Scientist: The target is a thioredoxin family protein from Malacoplasma iowae, and the binder is a 77-residue minibinder.
Target sequence: MKTIINVKSLNIKSFSSFLNKNKNKIIAIFYADWCPYCLRNVPQIISWISELKINNVIYIKIDDVNQDVWIDSFNKNEWNLKVVPTVRIYDKNKLIKEHSNEITKKEFENFIKE
Starting binder sequence: SIARELRKAELILEFVLNNLRAYPPEDRQEFITGFVRKHHPDDADEILADMGDSQDAEFIVSVLRRWMYRLIREAFQ

Predicted starting complex, target first:
């Protein structure tokens, strides 16, 4: 199952709770509608996820960076998001892998291998 | 408070700078155009005009910083 969350609808407790409730590792994809690399790379990632039949995916859209919720995404204790697009793997609340900026298909395939 | 809004602006500016540095110089104008038109639509043409065709990440952010500070201060008057 794949879930899209707009950052302005997300709070820190909700995201932590979502991660903690999941049995499996979660692939999180951070992106913005206004970001050129996101505009070309996120559709590619979506296609690869579909092709590889990956289910535990969350898409986190940062549409408006002026929102208090988005500012929290730069909190070093919570999100510490530096660039978009960014792909992360979480195990519960622990960040275990990160790829910053545009990702190629080969890099993505290697990234999702444990 | 104005101080809180200025701190938020600095976090946004750090994010913009990080993204611009991650782009090759020739792609930076497209990034900043998308950002400015999305987040400052009423002032976008003027902000982008002040940036010119610069590919220098630090210069682009310096222009954006001046505009964000100006807009924040105007909102509190």
């Amino acid at each position: 199952m794949k879930t899209i969350i707009n950052v302005k609808s997300l709070n820190i407790k909700s995201f932590s709770s979502f991660l903690n409730k999941n049995k499996n590792k979660i692939i999180a994809i951070f992106y913005a509608d206004w970001c050129p690399y996101c505009l070309r790379n996120v559709p590619q990632i979506i296609s690869w996820i579909s092709e590889l039949k990956i289910n535990n995916v969350i898409y986190i859209k940062i549409d408006d960076v002026n929102q208090d919720v988005w500012i929290d995404s730069f909190n070093k204790n919570e999100w510490n998001l530096k660039v978009v697009p960014t792909v992360r793997i979480y195990d519960k609340n622990k960040l275990i892998k990160e790829h910053s900026n545009e990702i190629t298909k080969k890099e993505f395939e290697n990234f999702i291998k444990e | 408070s104005i101080a809180r809004e200025l701190r938020k602006a600095e976090l946004i500016l750090e994010f913009v700078l990080n993204n611009l540095r991650a782009y090759p110089p020739e792609d930076r104008q497209e990034f900043i155009t998308g950002f400015v038109r999305k987040h400052h639509p009423d002032d976008a043409d003027e902000i982008l005009a002040d940036m010119g065709d610069s590919q220098d990440a630090e210069f682009i952010v310096s222009v954006l910083r001046r505009w964000m500070y100006r807009l924040i201060r105007e909102a509190f008057q």
Everything we discuss, structures and outcomes alike, is computed by a structure prediction model; none of it has been tested at the bench. First candidate: does Tyr23 to Met, in the loop after the binder's first helix, raise, lower or preserve predicted binding to the target?

Colleague: It lowers it, by a large predicted margin, so the starting design remains the current lead. Tyr23 rests against the target's Pro36 and Tyr37, and its side chain hydrogen-bonds to the backbone of Tyr37. Met23 keeps only the Tyr37 contact. The binder also shifts in its modelled position, and the hydrogen bond from binder Asp27 to Tyr37 disappears. A likely reason is that methionine has no hydroxyl group to replace tyrosine's.

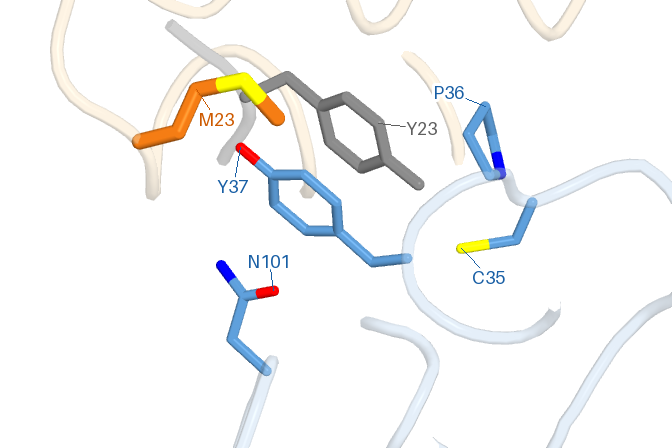
Close-up of Tyr23 to Met, with the old side chain gray, the new one orange, and the target's Cys35, Pro36, Tyr37 and Asn101 blue. Dashes in these pictures mark polar contacts in a single prediction; the discussion ignores those that don't recur across predictions.

Scientist: Next candidate, in the first helix: describe the predicted binding consequence of Leu11 to Lys.

Colleague: None, or close to it; the prediction puts it level with the current lead, which stays unchanged. Leu11 makes only marginal contact with the target's Ile71, while Lys11 lies against Asn75. My inference is that this spot is exposed enough to accept a charged side chain as readily as a greasy one.

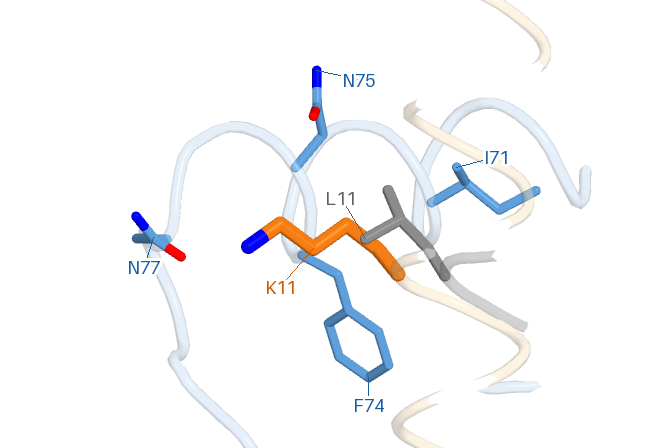
Close-up of Leu11 to Lys, with the target's Ile71, Phe74, Asn75 and Asn77.

Scientist: What does His39 to Phe, in the second helix, do to predicted affinity for the target?

Colleague: It reduces it, and the expected loss is large. The current lead stands. His39 sits against the target's Val65. Phe39 turns to Trp34 and Trp70 instead, and two neighbours lose contacts: binder Phe31 with Pro36, and binder Lys38 with Asp63. The new aromatic contacts evidently don't compensate in the model, perhaps because phenylalanine lacks histidine's polar character.

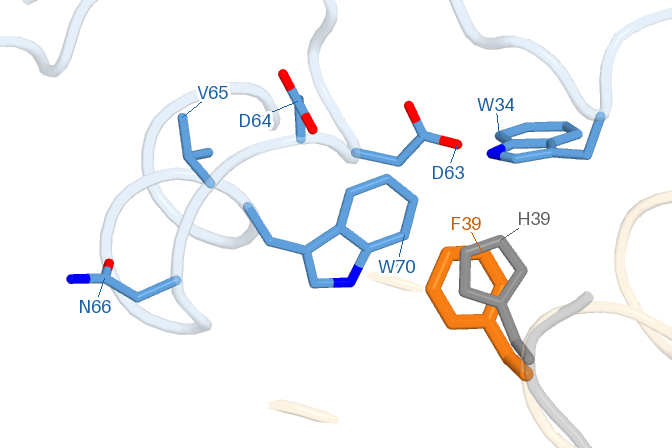
Close-up of His39 to Phe, with the target's Trp34, Asp63, Asp64, Val65, Asn66 and Trp70.

Scientist: Same position, different side chain. Does His39 to Met raise, lower or preserve predicted binding?

Colleague: Lowers it, plainly, though the model ranks the drop as less severe than a far-worse result. The lead keeps His39. Met39 gives up Val65 and has only a glancing contact with the target's Trp34. Elsewhere, Lys8 loses Ile71, Phe31 loses Pro36 and Lys38 loses Asp63, while Tyr23 gains Asn101. Methionine is also nonpolar, so the same inference about losing histidine's polarity fits.

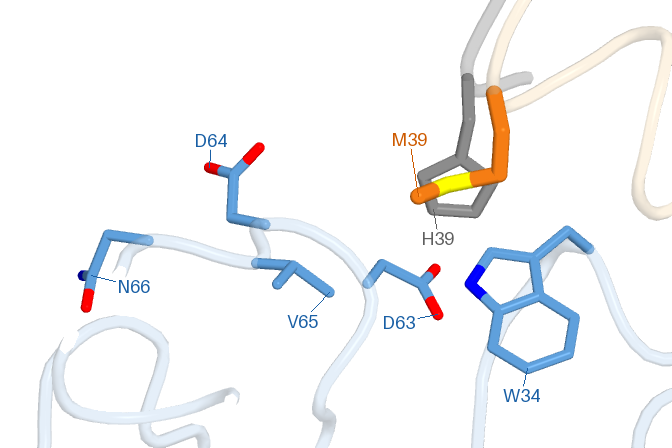
Close-up of His39 to Met, with the target's Trp34, Asp63, Asp64, Val65 and Asn66.

Scientist: Now Gly34 to Tyr, also in the second helix. The predicted binding consequence?

Colleague: Decline, and a large one, so the lead is unchanged. The contacts alone would suggest the opposite. Gly34 scarcely meets the target's Trp34, whereas Tyr34 reaches Trp34, Pro36 and Leu39, and binder Tyr23 picks up Asn101. The contact list doesn't explain the loss; a plausible guess is that so large a side chain is costly to fit where there was none.

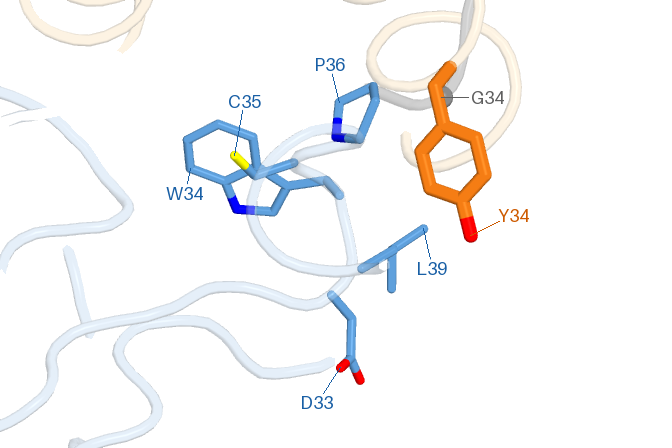
Close-up of Gly34 to Tyr, with the target's Asp33, Trp34, Cys35, Pro36 and Leu39.

Scientist: Back to the loop. What does Tyr23 to Phe do to predicted affinity?

Colleague: It reduces it, again by a large margin, and the current lead keeps Tyr23. Phe23 still lies against the target's Tyr37 but loses Pro36 and the side-chain hydrogen bond to Tyr37's backbone. Binder Phe31 gains a contact with Cys35. Phenylalanine is essentially tyrosine without the hydroxyl, so the result suggests that this polar group matters here and the aromatic ring alone isn't enough.

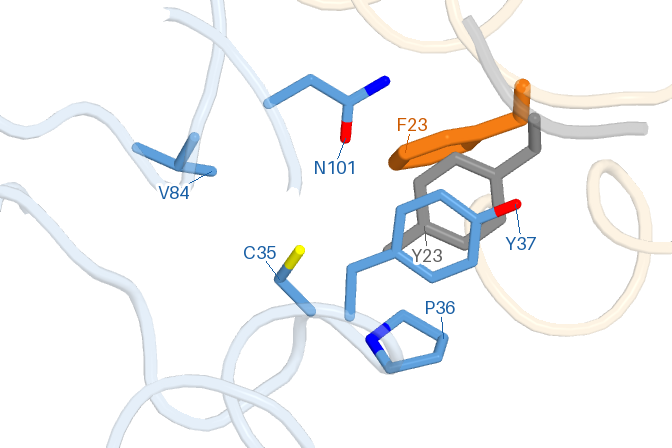
Close-up of Tyr23 to Phe, with the target's Cys35, Pro36, Tyr37, Val84 and Asn101.

Scientist: Toward the end of the first helix, does Asn19 to Gln raise, lower or preserve predicted binding?

Colleague: Lowers it, with a large predicted drop; the lead is retained. Asn19 touches the target's Val83 and its side chain hydrogen-bonds to the backbone of Val84. With Gln19 the model doesn't settle on a trustworthy arrangement, so there are no new contacts to interpret. Glutamine carries the same amide on a longer side chain, and that extra length may be what the site doesn't accommodate.

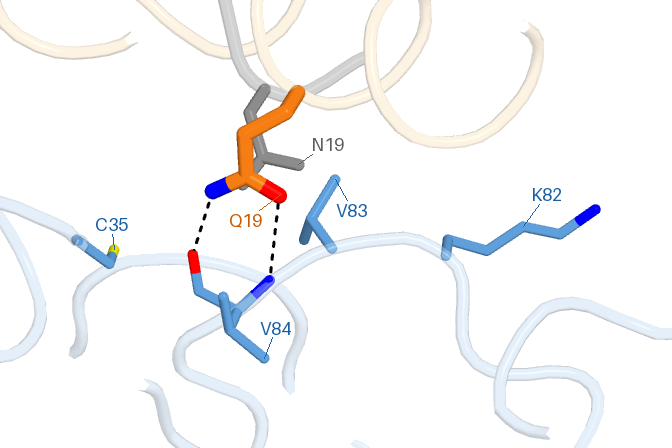
Close-up of Asn19 to Gln, with the target's Cys35, Lys82, Val83 and Val84.

Scientist: In the second helix, Phe31 to Val. A verdict on the predicted consequence?

Colleague: Decline, a clear one, and the lead stays put. Phe31 and Val31 both touch the target's Trp34 and Pro36. Around them, binder Phe15 gains Leu81, Asn19 gains Trp34, and Tyr23 forms a side-chain hydrogen bond to Val84's backbone, while Lys38 loses Trp34. The contacts don't account for the drop on their own; valine's smaller size, covering less of the target's surface, is a reasonable inference.

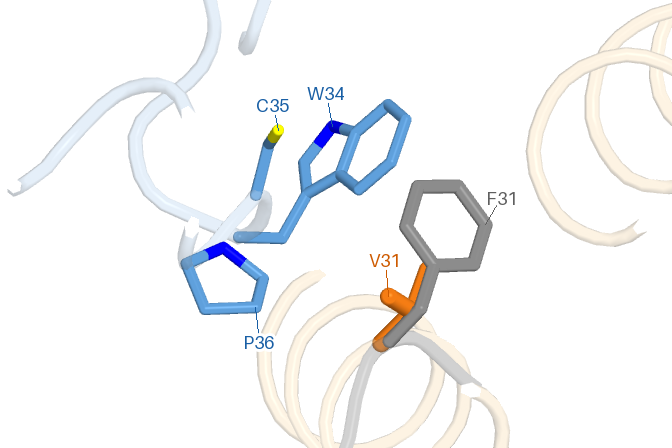
Close-up of Phe31 to Val, with the target's Trp34, Cys35 and Pro36.

Scientist: What does Pro24 to Ile, in the loop beside Tyr23, do to predicted affinity?

Colleague: It raises it, clearly, and the design with Ile24 becomes the current lead. Pro24 makes only slight contact with the target's Tyr37; Ile24 forms a hydrogen bond to Tyr37 through its own backbone. Leu11 also gains Asn75, while Lys38 loses Asp63. Proline has less backbone hydrogen-bonding capacity than isoleucine, which probably explains the new bond and may explain the gain.

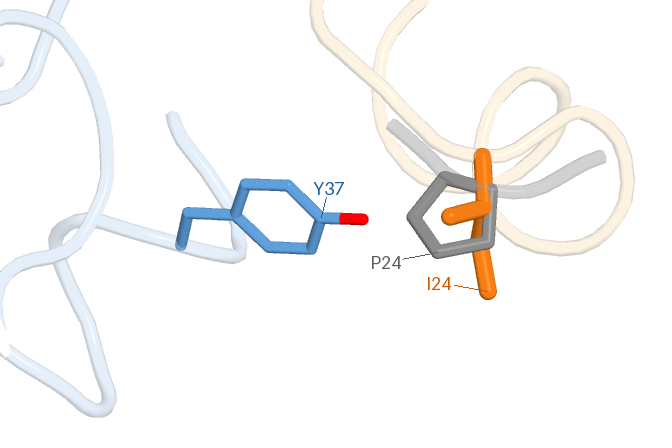
Close-up of Pro24 to Ile, with the target's Tyr37.

Scientist: With Ile24 in place, does Asn19 to Gln raise, lower or preserve predicted binding?

Colleague: Lowers it, and the predicted loss is large here too. The lead keeps Asn19 alongside Ile24. In this background Asn19's side chain hydrogen-bonds to the backbones of the target's Lys82 and Val84 and touches Val83. Gln19 retains Val83 and the Val84 bond but loses the one to Lys82, and binder Tyr23 loses its bond to Tyr37's backbone. The longer side chain again seems a poorer fit.

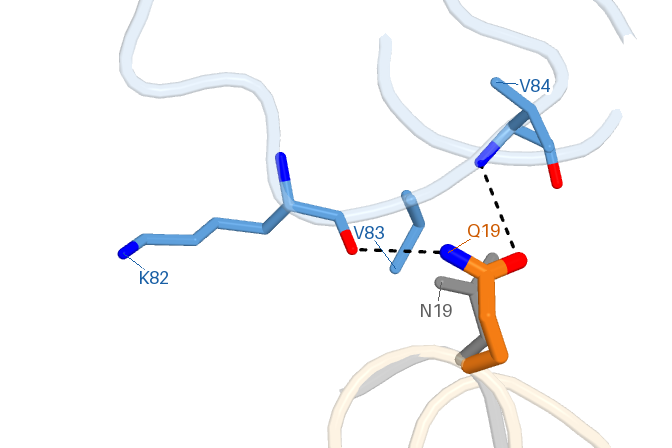
Close-up of Asn19 to Gln in the Ile24 background, with the target's Lys82, Val83 and Val84.

Scientist: Gly34 to Ala, then. Predicted consequence?

Colleague: Improvement, a clear one. The current lead now carries both Ile24 and Ala34. Gly34 hardly touched the target's Trp34; Ala34 sits against Trp34 and Pro36. Binder Arg4 gains a salt bridge with Asp72 and His39 gains Trp34, while Phe31 loses Pro36. A single methyl group apparently adds useful contact without the bulk of the tyrosine tried earlier.

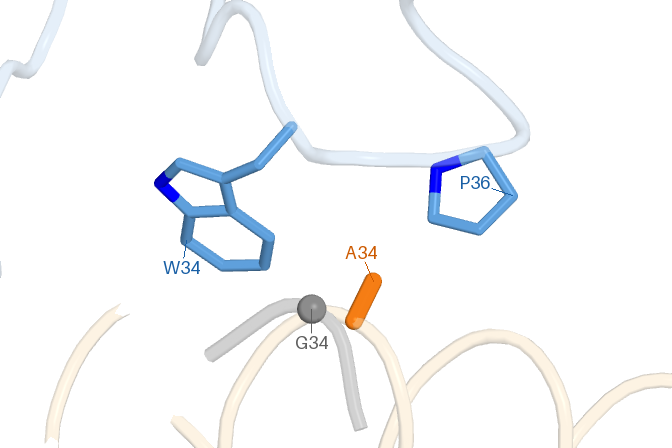
Close-up of Gly34 to Ala, with the target's Trp34 and Pro36.

Scientist: What does Glu30 to Gln, in the second helix, do to predicted affinity?

Colleague: It reduces it, plainly, so the lead keeps Glu30. Both side chains lie against the target's Pro36, and the only listed loss is the distant salt bridge between binder Arg4 and Asp72. The contacts give no firm explanation. The substitution does remove a negative charge at nearly constant size, so that charge may matter.

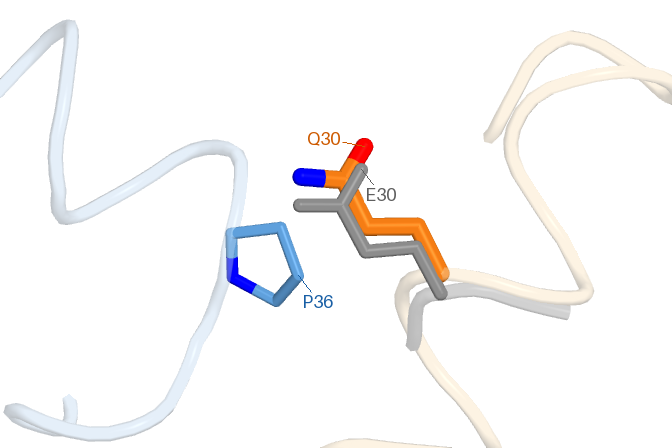
Close-up of Glu30 to Gln, with the target's Pro36.

Scientist: Does Phe31 to Leu raise, lower or preserve predicted binding?

Colleague: It preserves it, roughly; the lead is unchanged. Phe31 now touches only the target's Trp34, whereas Leu31 reaches Trp34 and Pro36. Lys38 gains a salt bridge with Asp33, but Arg4 loses its own with Asp72, Ala22 loses Asn101 and Ala34 loses Pro36. Leucine is larger than valine, which may be why it holds level where valine did not.

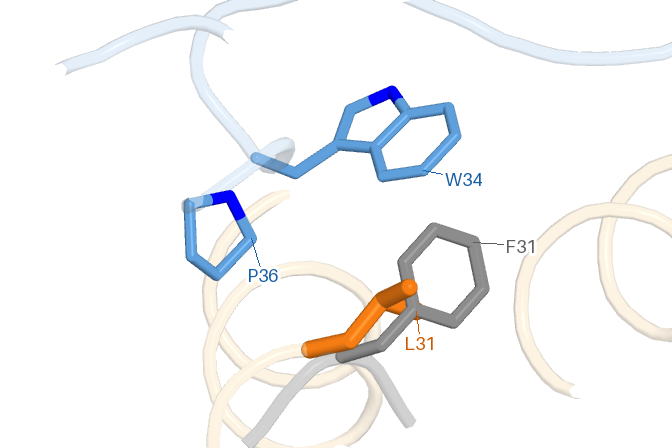
Close-up of Phe31 to Leu, with the target's Trp34 and Pro36.

Scientist: In the first helix, Ile12 to Met. One word again?

Colleague: None, to within what the prediction distinguishes, and the lead keeps Ile12. That is surprising from the contacts: Ile12 meets the target's Val65, Asn66 and Ile71, while Met12 only grazes Gln67. Ala22 also loses Asn101, and Ala34 loses Pro36. These losses don't explain a level result, though both side chains are nonpolar and of similar size.

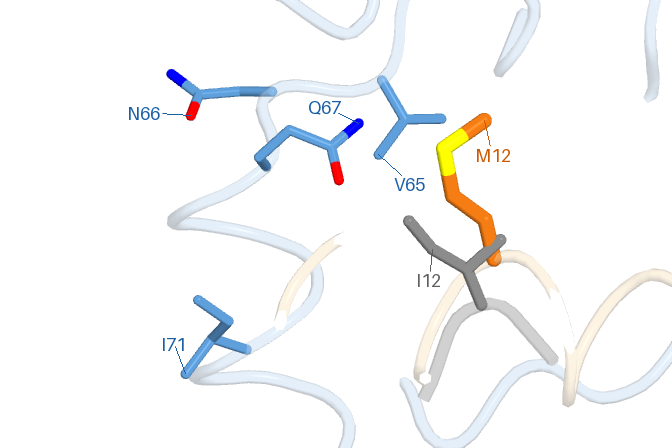
Close-up of Ile12 to Met, with the target's Val65, Asn66, Gln67 and Ile71.

Scientist: What does Leu11 to Asp do to predicted affinity?

Colleague: It leaves it about the same, and the lead stays as it is. Leu11 now lies against the target's Ile71 and Asn75; Asp11 has only faint contact with Phe74 and Asn75. Losing that contact at little predicted cost suggests the position contributes little.

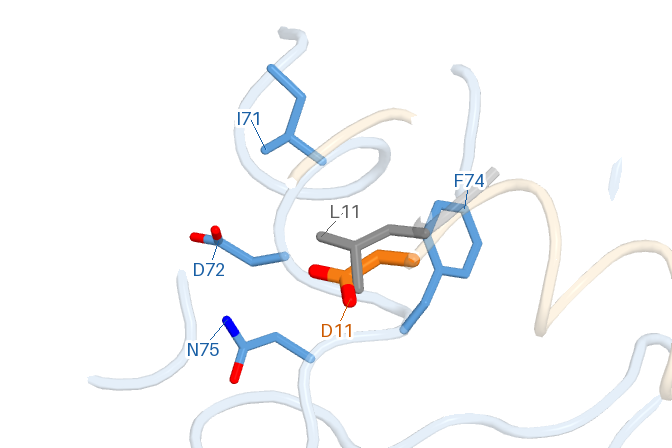
Close-up of Leu11 to Asp, with the target's Ile71, Asp72, Phe74 and Asn75.

Scientist: And Leu11 to Arg: does it raise, lower or preserve predicted binding?

Colleague: Preserves it, approximately, so the lead doesn't change. Arg11 keeps Ile71 but gives up Asn75, and binder Arg4 loses its salt bridge with Asp72. Lysine, aspartate and arginine all come out level with leucine here, which fits a tolerant position.

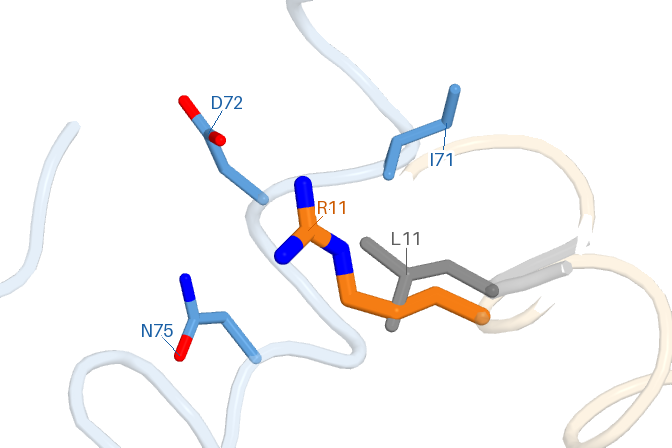
Close-up of Leu11 to Arg, with the target's Ile71, Asp72 and Asn75.

Scientist: So which design is the overall best?

Colleague: The one with two substitutions, Pro24 to Ile and Gly34 to Ala, predicted to be far better than the starting design.
Final binder sequence: SIARELRKAELILEFVLNNLRAYIPEDRQEFITAFVRKHHPDDADEILADMGDSQDAEFIVSVLRRWMYRLIREAFQ

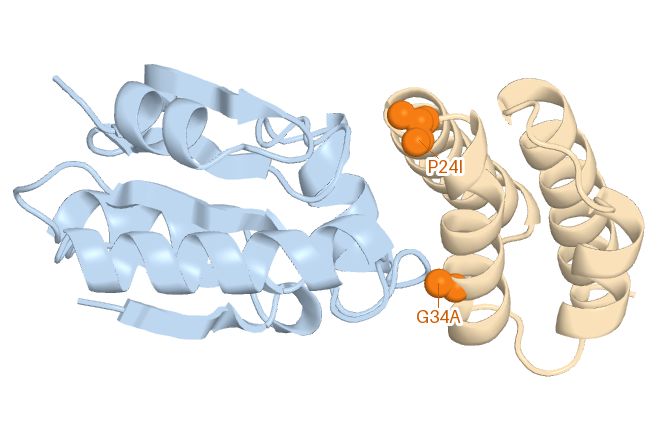
The whole final complex, target pale blue and binder pale orange, with the side chains that differ from the start as orange spheres.

Scientist: What does this target want from a binder?

Colleague: The predictions favor a polar, well-sized side chain at three binder positions. At 23, tyrosine offers both a ring and a hydroxyl to the target's Pro36 and Tyr37; phenylalanine and methionine both fall far behind. At 19, asparagine suits the backbone around Lys82 to Val84, and the longer glutamine fails in two backgrounds. At 39, histidine beside Val65 outranks phenylalanine and methionine.

Against the target's Trp34 and Pro36, size matters. Position 34 favors a small alanine over glycine, and tyrosine is heavily disfavored. Position 31 accepts phenylalanine or leucine, while valine looks too small. At 24, isoleucine is favored over proline, probably for its backbone bond to Tyr37. At 30, keep glutamate, though the reason is unclear.

Position 11 tolerates leucine, lysine, arginine or aspartate, and position 12 takes isoleucine or methionine. The Arg4 to Asp72 salt bridge doesn't look decisive, since two candidates lose it and still hold level. And the tyrosine at 34 is a caution: more contacts don't guarantee a better prediction.